Q: The target is a DUF488 domain-containing protein from Thermoactinomyces: MYTSNFANVQKIIEAGLRPVAISIGLPKMYKGEHEFRLAPTWAMLKMPREEYDRLFLKKLASLDPVQLYQSLGEDAVLLCFEKHNDWCHRRLVAEWFESELGIVVPEFGFDRSETLPYCQCGTKKKDDDSDIQGSLF

The starting binder is an antibody Fv: VH: QVQLQQSGPELVRPGVSVKISCKGSGHTFTIYNMHWVRQSHVKSLEWIGVIYPVSDYANYNQRFKGKATMTVDKSSSTAYLELARLTSEDSAIYYCSRTDLTRPAALAYWGQGTTLTVSS VL: DIMLTQSPLSLPVSLGDQASISCRSSQGLLNRFGNSKLEWYLQKPGQSPKLLIYKASNRASGVPDRFSGSGSGTDFILKISRVEAEDLGVYYCFQSLQDPYTFGGGTKLEIK

In silico complex, binder last:
């Protein structure tokens, strides 16, 4: 299992892996799988990070990580819009699976050591990339 | 039906290196983390580290950095622990262990152990 | 490093007795997902350790219900409601919250 963003969908497919969106919105041309239980709600997108994190952790606590992993499969690549190491719930979901299952969930195309812990992601303003978002809003 | 089969006992002189193997069967090897633990009469159980076959990432207990090297061979479903510059203090039983999806993030399966004796 | 201190070091019992084993951690073991990262293992003579309890209180598959784990924060207890001969051996607690992962020193459960 990996994490990535929607820019890598074609590369993920070419690697024999399966894209699975976990964002609340989808790119217009995206026709792959969607796991909405791992997506934030529209209300959460308007919240400060501290409140967002609290609610998202509460959402994860209501889910069965074993059942979810078995349903998604080892070949799943969990997708959001944000760039590697930008603030995104996909890293929190990855750390949840790592903690609950004793596995590693790297970012696709990177060594696990290159990925910041969720609490360190989004140290803000990676070269003014505010225009990279898709249909999340 | 998960099984971890370790290589046999080793009797060696100080200063050499040894490589202990742990072959997994009955599951997909690449999903699950492989841990190494040693047991001595002096310090009892010590965690050496964990290797993640999917990414080849290894995380070592600082006390074993430079002493231990963990590797995997995905094609043979085998993990390896190499121990360098052996001393009598390295005499112990070495275990491989791994997690299980039914008992998440716990050391659910253990190899039979490999006894290492370093004798001058 | 997180230190785990077990007590007692040796626990002599008669078969059918209730037994309690304590594990104290130098730091809290609760992770951000709400799980206590404490496990219990039994090592019978001449055998590898075997998982009994994970997340402080969850019995592993095939572990009899006479075993129960409890506690949170820094103080954890393993209880055996009625000791059987197959329960004899050394019990270890183990934390997987923080690197390096660490074991307790062990508690030997033995016949009086």
């Amino acid at each position: 299992m990996y994490t990535s963003n929607f820019a890598n969908v074609q590369k993920i497919i070419e690697a024999g892996l399966r894209p699975v969106a976990i964002s609340i919105g989808l790119p217009k041309m995206y026709k792959g799988e969607h796991e909405f239980r791992l997506a934030p709600t529209w209300a959460m997108l308007k919240m400060p990070r501290e409140e967002y994190d609290r609610l998202f952790l509460k959402k994860l606590a209501s889910l069965d990580p074993v059942q979810l992993y078995q349903s998604l499969g080892e070949d799943a690549v969990l997708l959001c819009f944000e760039k590697h190491n930008d603030w995104c719930h996909r890293r929190l979901v990855a750390e949840w699976f790592e903690s609950e299952l004793g596995i590693v969930v790297p970012e696709f195309g990177f060594d696990r050591s290159e990925t910041l812990p969720y609490c360190q992601c989004g140290t803000k303003k990676k070269d003014d990339d505010s225009d990279i978002q898709g249909s999340l809003f | 039906q998960v099984q971890l089969q370790q290589s046999g006992p080793e009797l060696v002189r100080p200063g050499v290196s040894v490589k202990i193997s742990c072959k997994g069967s009955g599951h997909t090897f690449t999903i699950y983390n492989m841990h190494w633990v040693r047991q001595s009469h002096v310090k009892s159980l010590e965690w050496i580290g964990v290797i993640y076959p999917v990414s080849d990432y290894a995380n070592y207990n600082q006390r074993f950095k430079g002493k231990a090297t963990m590797t995997v061979d995905k094609s043979s479903s085998t993990a390896y622990l190499e121990l360098a510059r052996l001393t009598s203090e390295d005499s112990a039983i070495y275990y491989c262990s791994r997690t299980d999806l039914t008992r998440p993030a716990a050391l659910a399966y253990w190899g039979q152990g490999t006894t290492l004796t370093v004798s001058s | 490093d997180i230190m785990l201190t077990q007590s007692p070091l040796s626990l002599p019992v008669s078969l059918g007795d209730q037994a309690s084993i304590s594990c104290r951690s130098s730091q809290g073991l609760l992770n951000r997902f709400g799980n206590s990262k404490l496990e219990w293992y039994l090592q019978k003579p001449g055998q590898s350790p075997k998982l009994l309890i994970y997340k402080a209180s969850n019995r592993a598959s095939g572990v009899p219900d006479r075993f129960s784990g409890s506690g949170s924060g820094t103080d954890f207890i393993l209880k055996i409601s009625r000791v059987e001969a197959e329960d004899l051996g050394v019990y270890y607690c183990f934390q997987s919250l923080q690197d390096p992962y660490t074991f307790g020193g062990g508690t030997k459960l033995e016949i009086k």

Where do they meet?

A: Every structure and binding effect here comes from prediction, not laboratory testing. Numbering is sequential along each chain.

Light-chain F33 lies against the target's helical residues L57, L92, E95, W96 and S99, while light-chain R32 and K55 pair with target E95 and E100. The heavy chain covers target Y69, L101 and the loop from G102 to V104.

Q: Does heavy-chain V54A+S55H+T102S favour or disfavour binding?

A: It strongly favours predicted binding and becomes the best design so far. Heavy-chain S55 only grazes target V104, whereas histidine rests against Y2, V104 and P106 and hydrogen-bonds to the V104 backbone. Its larger, polar ring plausibly explains the gain, since the other new residues make no lasting contact, but the mutation is not isolated.

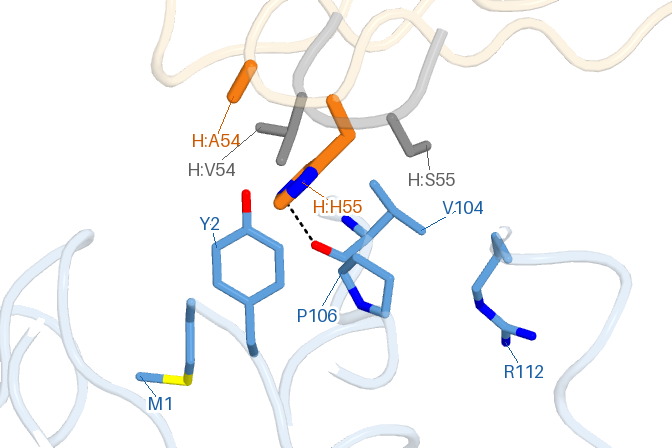
Heavy-chain S55H+V54A near target Y2, V104 and P106, with old side chains gray, new ones orange and target residues blue. Only one of the repeated predictions is pictured each time, with dashes for its possible hydrogen bonds; some don't hold up in repeat predictions, and the text doesn't count them.

Q: Is heavy-chain Y57R+A105M with light-chain F33E worse than the best design so far?

A: Yes, it is predicted to be far worse, with no reliable placement. Light-chain F33E puts a negative charge into a largely hydrophobic patch beside target E95, and heavy-chain Y57R brings a positive charge toward target R112. Either could hurt.

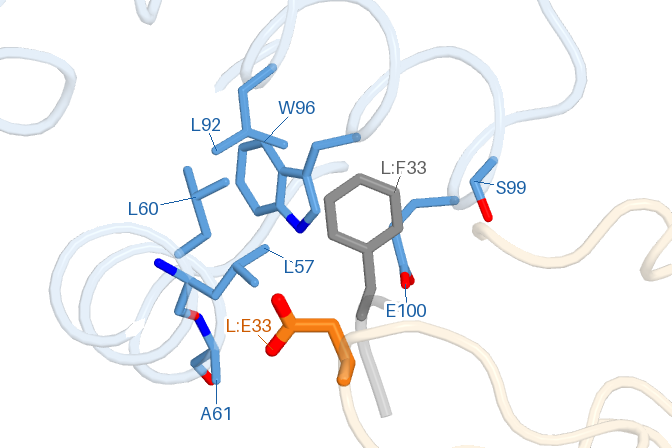
Light-chain F33E, overlaid on the earlier pose, near target L57, L92 and W96.

Q: Which way does binding move with heavy-chain I31R+H55M and light-chain F33Y+N35Y?

A: Sharply downward, in the prediction. The candidate replaces the heavy-chain histidine bonded to target V104, the light-chain asparagine bonded to target E100, and the well-packed phenylalanine. Without a trustworthy pose, the cause stays open.

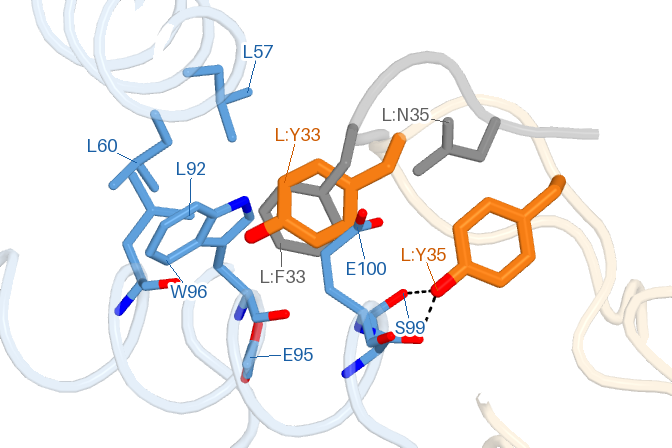
Light-chain F33Y+N35Y near target W96, S99 and E100.

Q: Does heavy-chain I31F with light-chain N31Q+F33G make the binder stick better?

A: No, expected binding is much worse, and the pose is uncertain. Glycine removes the light-chain ring from the helical patch, probably a major loss, and the longer glutamine may disturb the hydrogen bond to target S99.

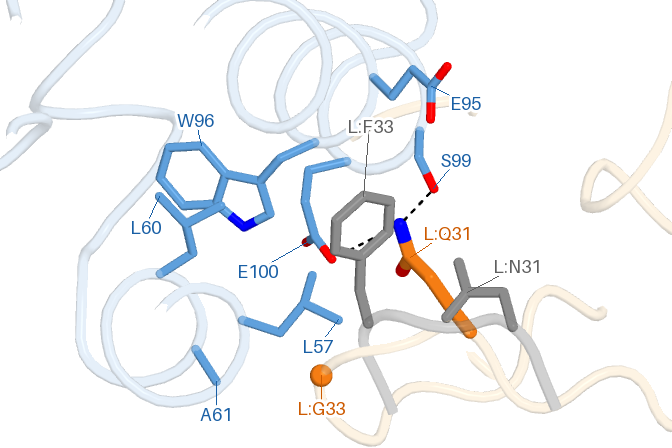
Light-chain F33G+N31Q near target L57, W96 and S99.

Q: True or false: heavy-chain Y52L+L101F with light-chain N35Q+K55D strengthens binding.

A: False; modelled binding gets far weaker, with no dependable pose. Light-chain K55D turns a salt bridge with target E100 into likely repulsion, while heavy-chain Y52L removes the ring lying on target I103 and V104.

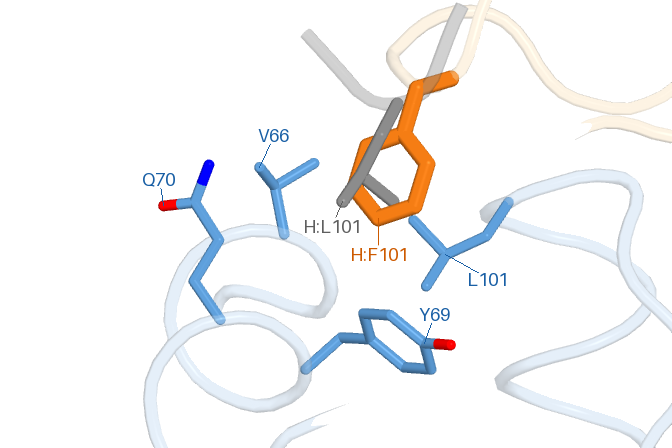
Heavy-chain L101F near target V66, Y69 and L101.

Q: Is binding favoured by heavy-chain I31L+N33A with light-chain K37Y?

A: It is predicted to be disfavoured. Heavy-chain L31 gains contact with target E74, but heavy-chain A33 loses the hydrogen bond to the target G102 backbone. Light-chain Y37 keeps lysine's bond to the target S99 backbone and adds one to its side chain. These mixed changes do not clearly explain the decline.

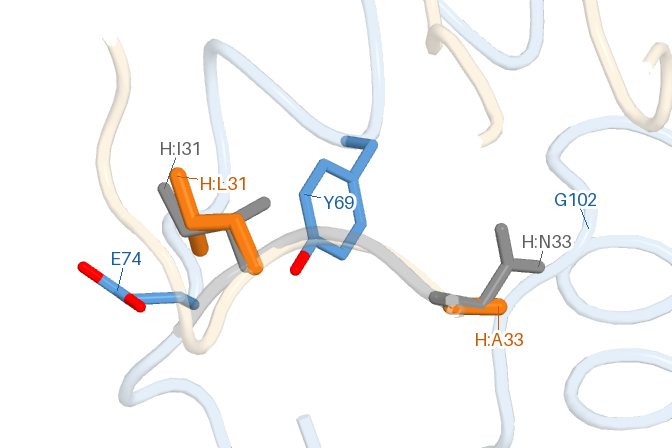
Heavy-chain I31L+N33A near target Y69, E74 and G102.

Q: Is heavy-chain I31T+L101D with light-chain F33Q worse than the best design so far?

A: Yes, computed binding is far worse, and no convincing pose emerges. Aspartate replaces the leucine touching target L101, and glutamine replaces the ring beside target W96. Both probably suit these hydrophobic surfaces poorly.

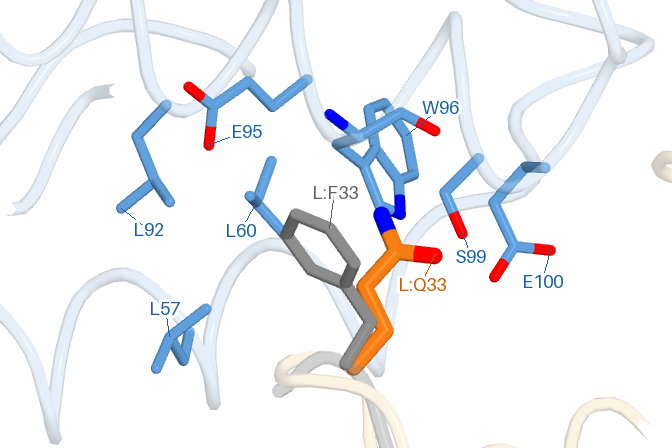
Light-chain F33Q, overlaid on the earlier pose, near target L57, L92 and W96.

Q: What direction does binding take with heavy-chain Y57I+R103Y+P104G+A108L?

A: Upward: predicted binding improves, and these mutations are carried forward. Heavy-chain I57 keeps tyrosine's contact with target R112, while heavy-chain positions 103 and 108 still make no lasting contact. Heavy-chain H55 moves its hydrogen bond from the backbone of target V104 to that of M1. The glycine, now also grazing target G102, may let its loop settle, but the contacts offer no clear explanation.

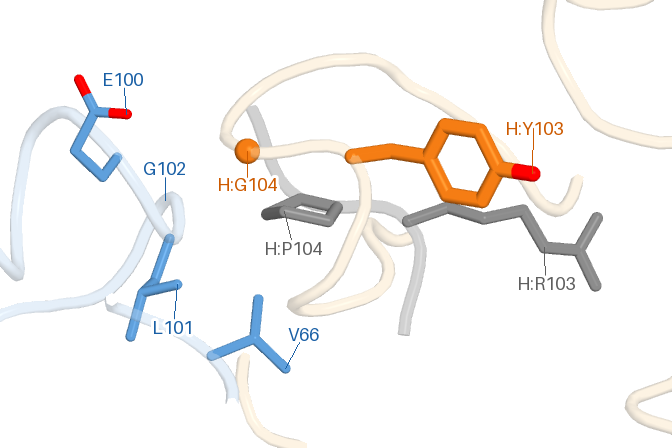
Heavy-chain P104G+R103Y near target E100, L101 and G102.

Q: Does heavy-chain Y52G+I57K+L101Y+G104K give a tighter hold?

A: No, the predicted hold is much weaker, and the pose shifts. Heavy-chain Y101 reaches additional target residues, V66 and Q70, and heavy-chain K104 forms a salt bridge with target D64. However, heavy-chain positions 52 and 57 lose their packing, and hydrogen bonds to target M1 and G102 disappear. The new contacts apparently cannot compensate.

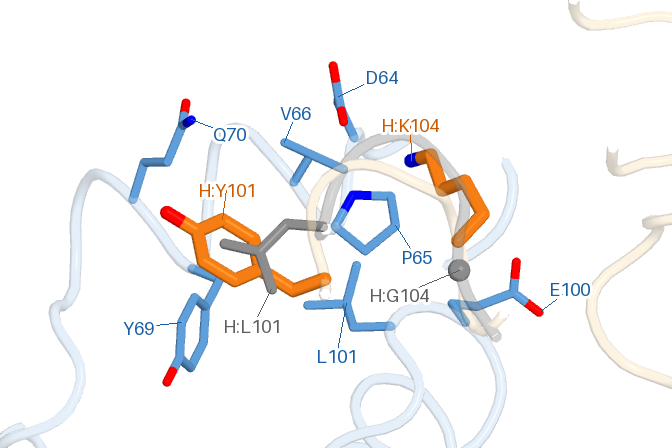
Heavy-chain L101Y+G104K near target D64, V66, Y69 and Q70.

Q: True or false: heavy-chain Y52L+L101Y with light-chain F33L+K55L strengthens binding.

A: False; it is expected to be far weaker, with the placement unresolved. Leucine is hydrophobic but may not reproduce the flat rings against target I103 and W96, and it cannot keep light-chain K55's salt bridge to target E100.

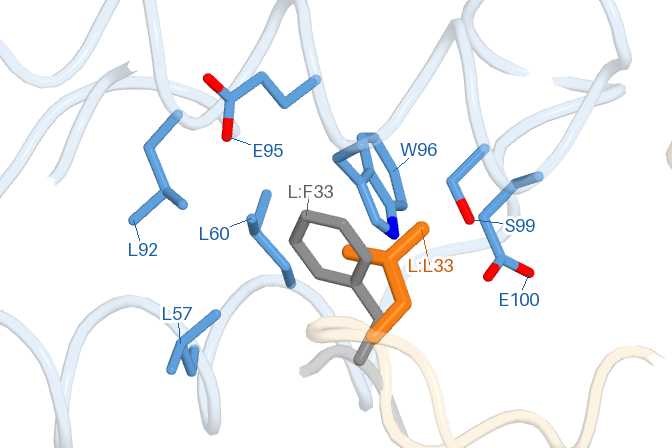
Light-chain F33L, overlaid on the earlier pose, near target L57, L92 and W96.

Q: Does heavy-chain H55W+L101M+G104M with light-chain N31L favour or disfavour binding?

A: It strongly disfavours modelled binding, leaving no reliable pose. Tryptophan may not fit histidine's place beside target Y2 and P106, and leucine's side chain cannot make asparagine's hydrogen bond to target S99.

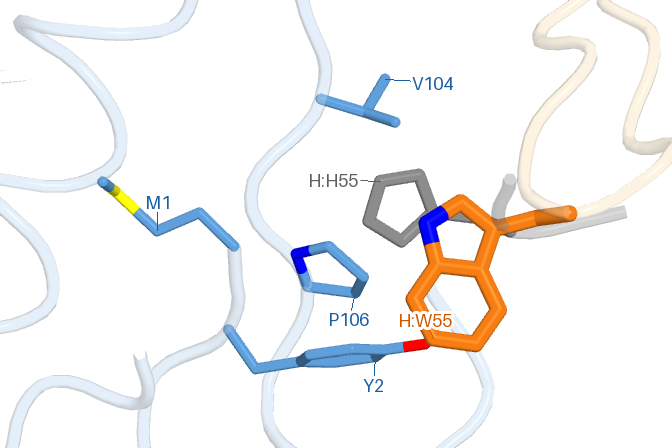
Heavy-chain H55W, overlaid on the earlier pose, near target M1, Y2, V104 and P106.

Q: Is heavy-chain Y32H with light-chain N35K+S36N worse than the best design so far?

A: No, it is predicted to be about equivalent, and is not kept. Light-chain N35K exchanges a hydrogen bond to target E100 for a salt bridge, while the other mutated residues make little or no contact. Heavy-chain I57 also reaches target P106, without net benefit.

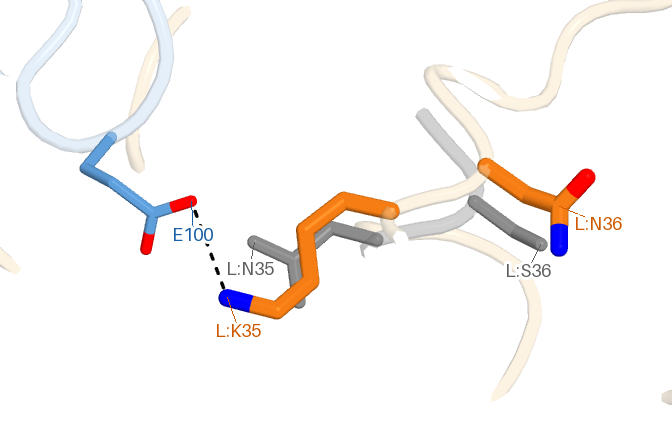
Light-chain N35K+S36N near target E100.

Q: Which way does binding move with heavy-chain A105T and light-chain R32K+N35K?

A: Neither way appreciably, as computed, so the best design so far stands. Light-chain K32 preserves the salt bridge to target E95, and light-chain K35 again pairs with target E100. Heavy-chain T105 brushes target E98 and S99 as well as G102.

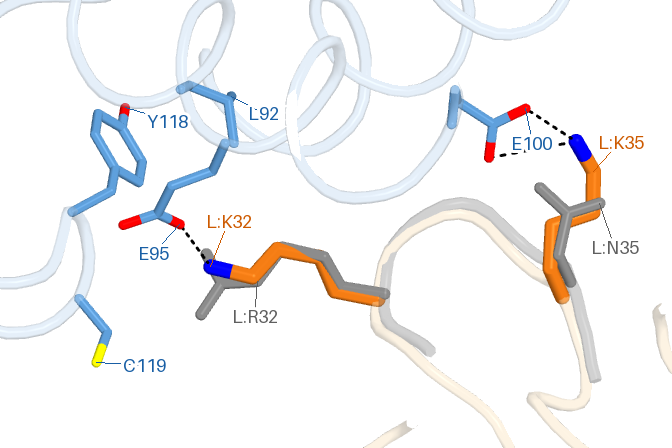
Light-chain R32K+N35K near target E95 and E100.

Q: Does heavy-chain Y52E+G104K with light-chain F33L make the binder stick better?

A: No, predicted binding is much worse, without a credible pose. The rings against target I103 and V104 and against the helical patch both go, which probably weakens the grip of both chains.

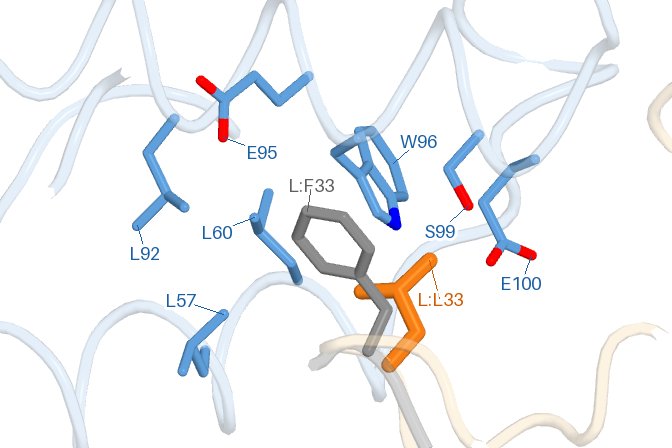
Light-chain F33L, overlaid on the earlier pose, near target L92, E95 and W96.

Q: True or false: heavy-chain N33A+A105T with light-chain N35K strengthens binding.

A: True, predicted binding improves, and all three are kept. Heavy-chain A33 gives up the hydrogen bond to target G102, light-chain K35 pairs with target E100, and heavy-chain I57 gains packing against target V104 and P106. Heavy-chain A105T and light-chain N35K bring no gain alongside light-chain R32K, so the alanine may help the loops settle closer, or keeping that arginine may matter.

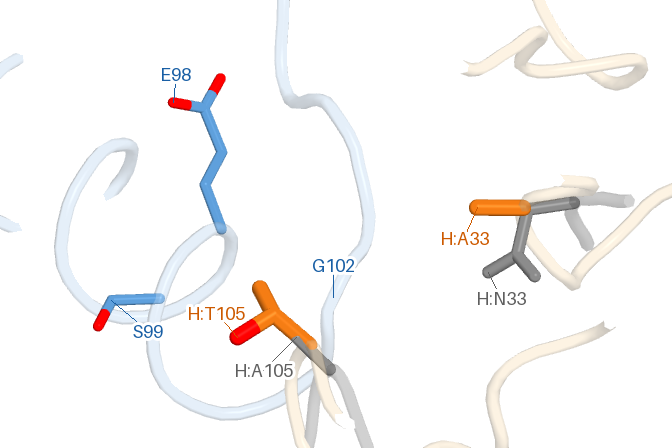
Heavy-chain A105T+N33A near target E98, S99 and G102.

Q: Does heavy-chain Y52E+L101W with light-chain K35L favour or disfavour binding?

A: It strongly disfavours computed binding. Heavy-chain E52 loses target I103 while reaching F137, and heavy-chain W101 adds target Q70. Light-chain L35 touches target S99 and E100 but forms no salt bridge, and light-chain R32 loses its own with target E95. The lost ring and charge pairs probably outweigh the added contacts.

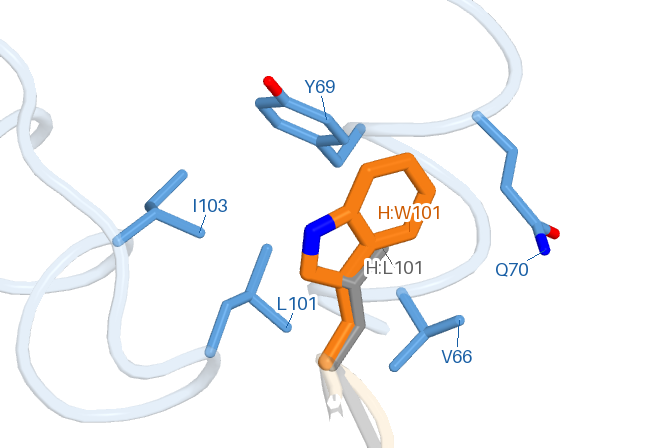
Heavy-chain L101W near target Y69, Q70 and L101.

Q: Which design is best overall?

A: It carries heavy-chain N33A+V54A+S55H+Y57I+T102S+R103Y+P104G+A105T+A108L and light-chain N35K. It is predicted to bind far better than the start, with a confidently modelled interface.

Its sequence is: VH: QVQLQQSGPELVRPGVSVKISCKGSGHTFTIYAMHWVRQSHVKSLEWIGVIYPAHDIANYNQRFKGKATMTVDKSSSTAYLELARLTSEDSAIYYCSRTDLSYGTALLYWGQGTTLTVSS VL: DIMLTQSPLSLPVSLGDQASISCRSSQGLLNRFGKSKLEWYLQKPGQSPKLLIYKASNRASGVPDRFSGSGSGTDFILKISRVEAEDLGVYYCFQSLQDPYTFGGGTKLEIK

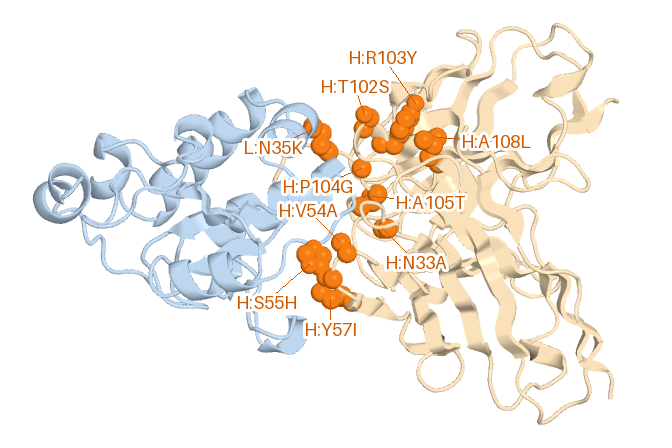
The final complex, with the target pale blue, the binder pale orange and side chains that differ from the start as orange spheres.

Q: What does this target want from a binder?

A: On the light chain, the predictions favour phenylalanine at 33 against the hydrophobic helical patch, surrounded by polar partners. Light-chain N31 and K37 hydrogen-bond to target S99, a positive charge at light-chain 32 meets target E95, and light-chain K35 and K55 meet target E100.

On the heavy chain, they favour aromatic Y52 against target I103 and V104, and histidine at 55 to pack and hydrogen-bond with target Y2 and V104. Aliphatic side chains suit heavy-chain 57, beside target P106 and R112, and heavy-chain 101, beside target Y69 and L101. Small residues fit heavy-chain 33 and 104, where the final glycine bonds backbone to backbone with target E100.

The predictions argue against replacing light-chain N31, F33 or K55, or heavy-chain Y52, H55 or L101. Every candidate doing so fares far worse, even with similar side chains, although grouped mutations leave individual blame uncertain. They favour keeping charge off the hydrophobic patches, preserving these anchors and adjusting the residues around them.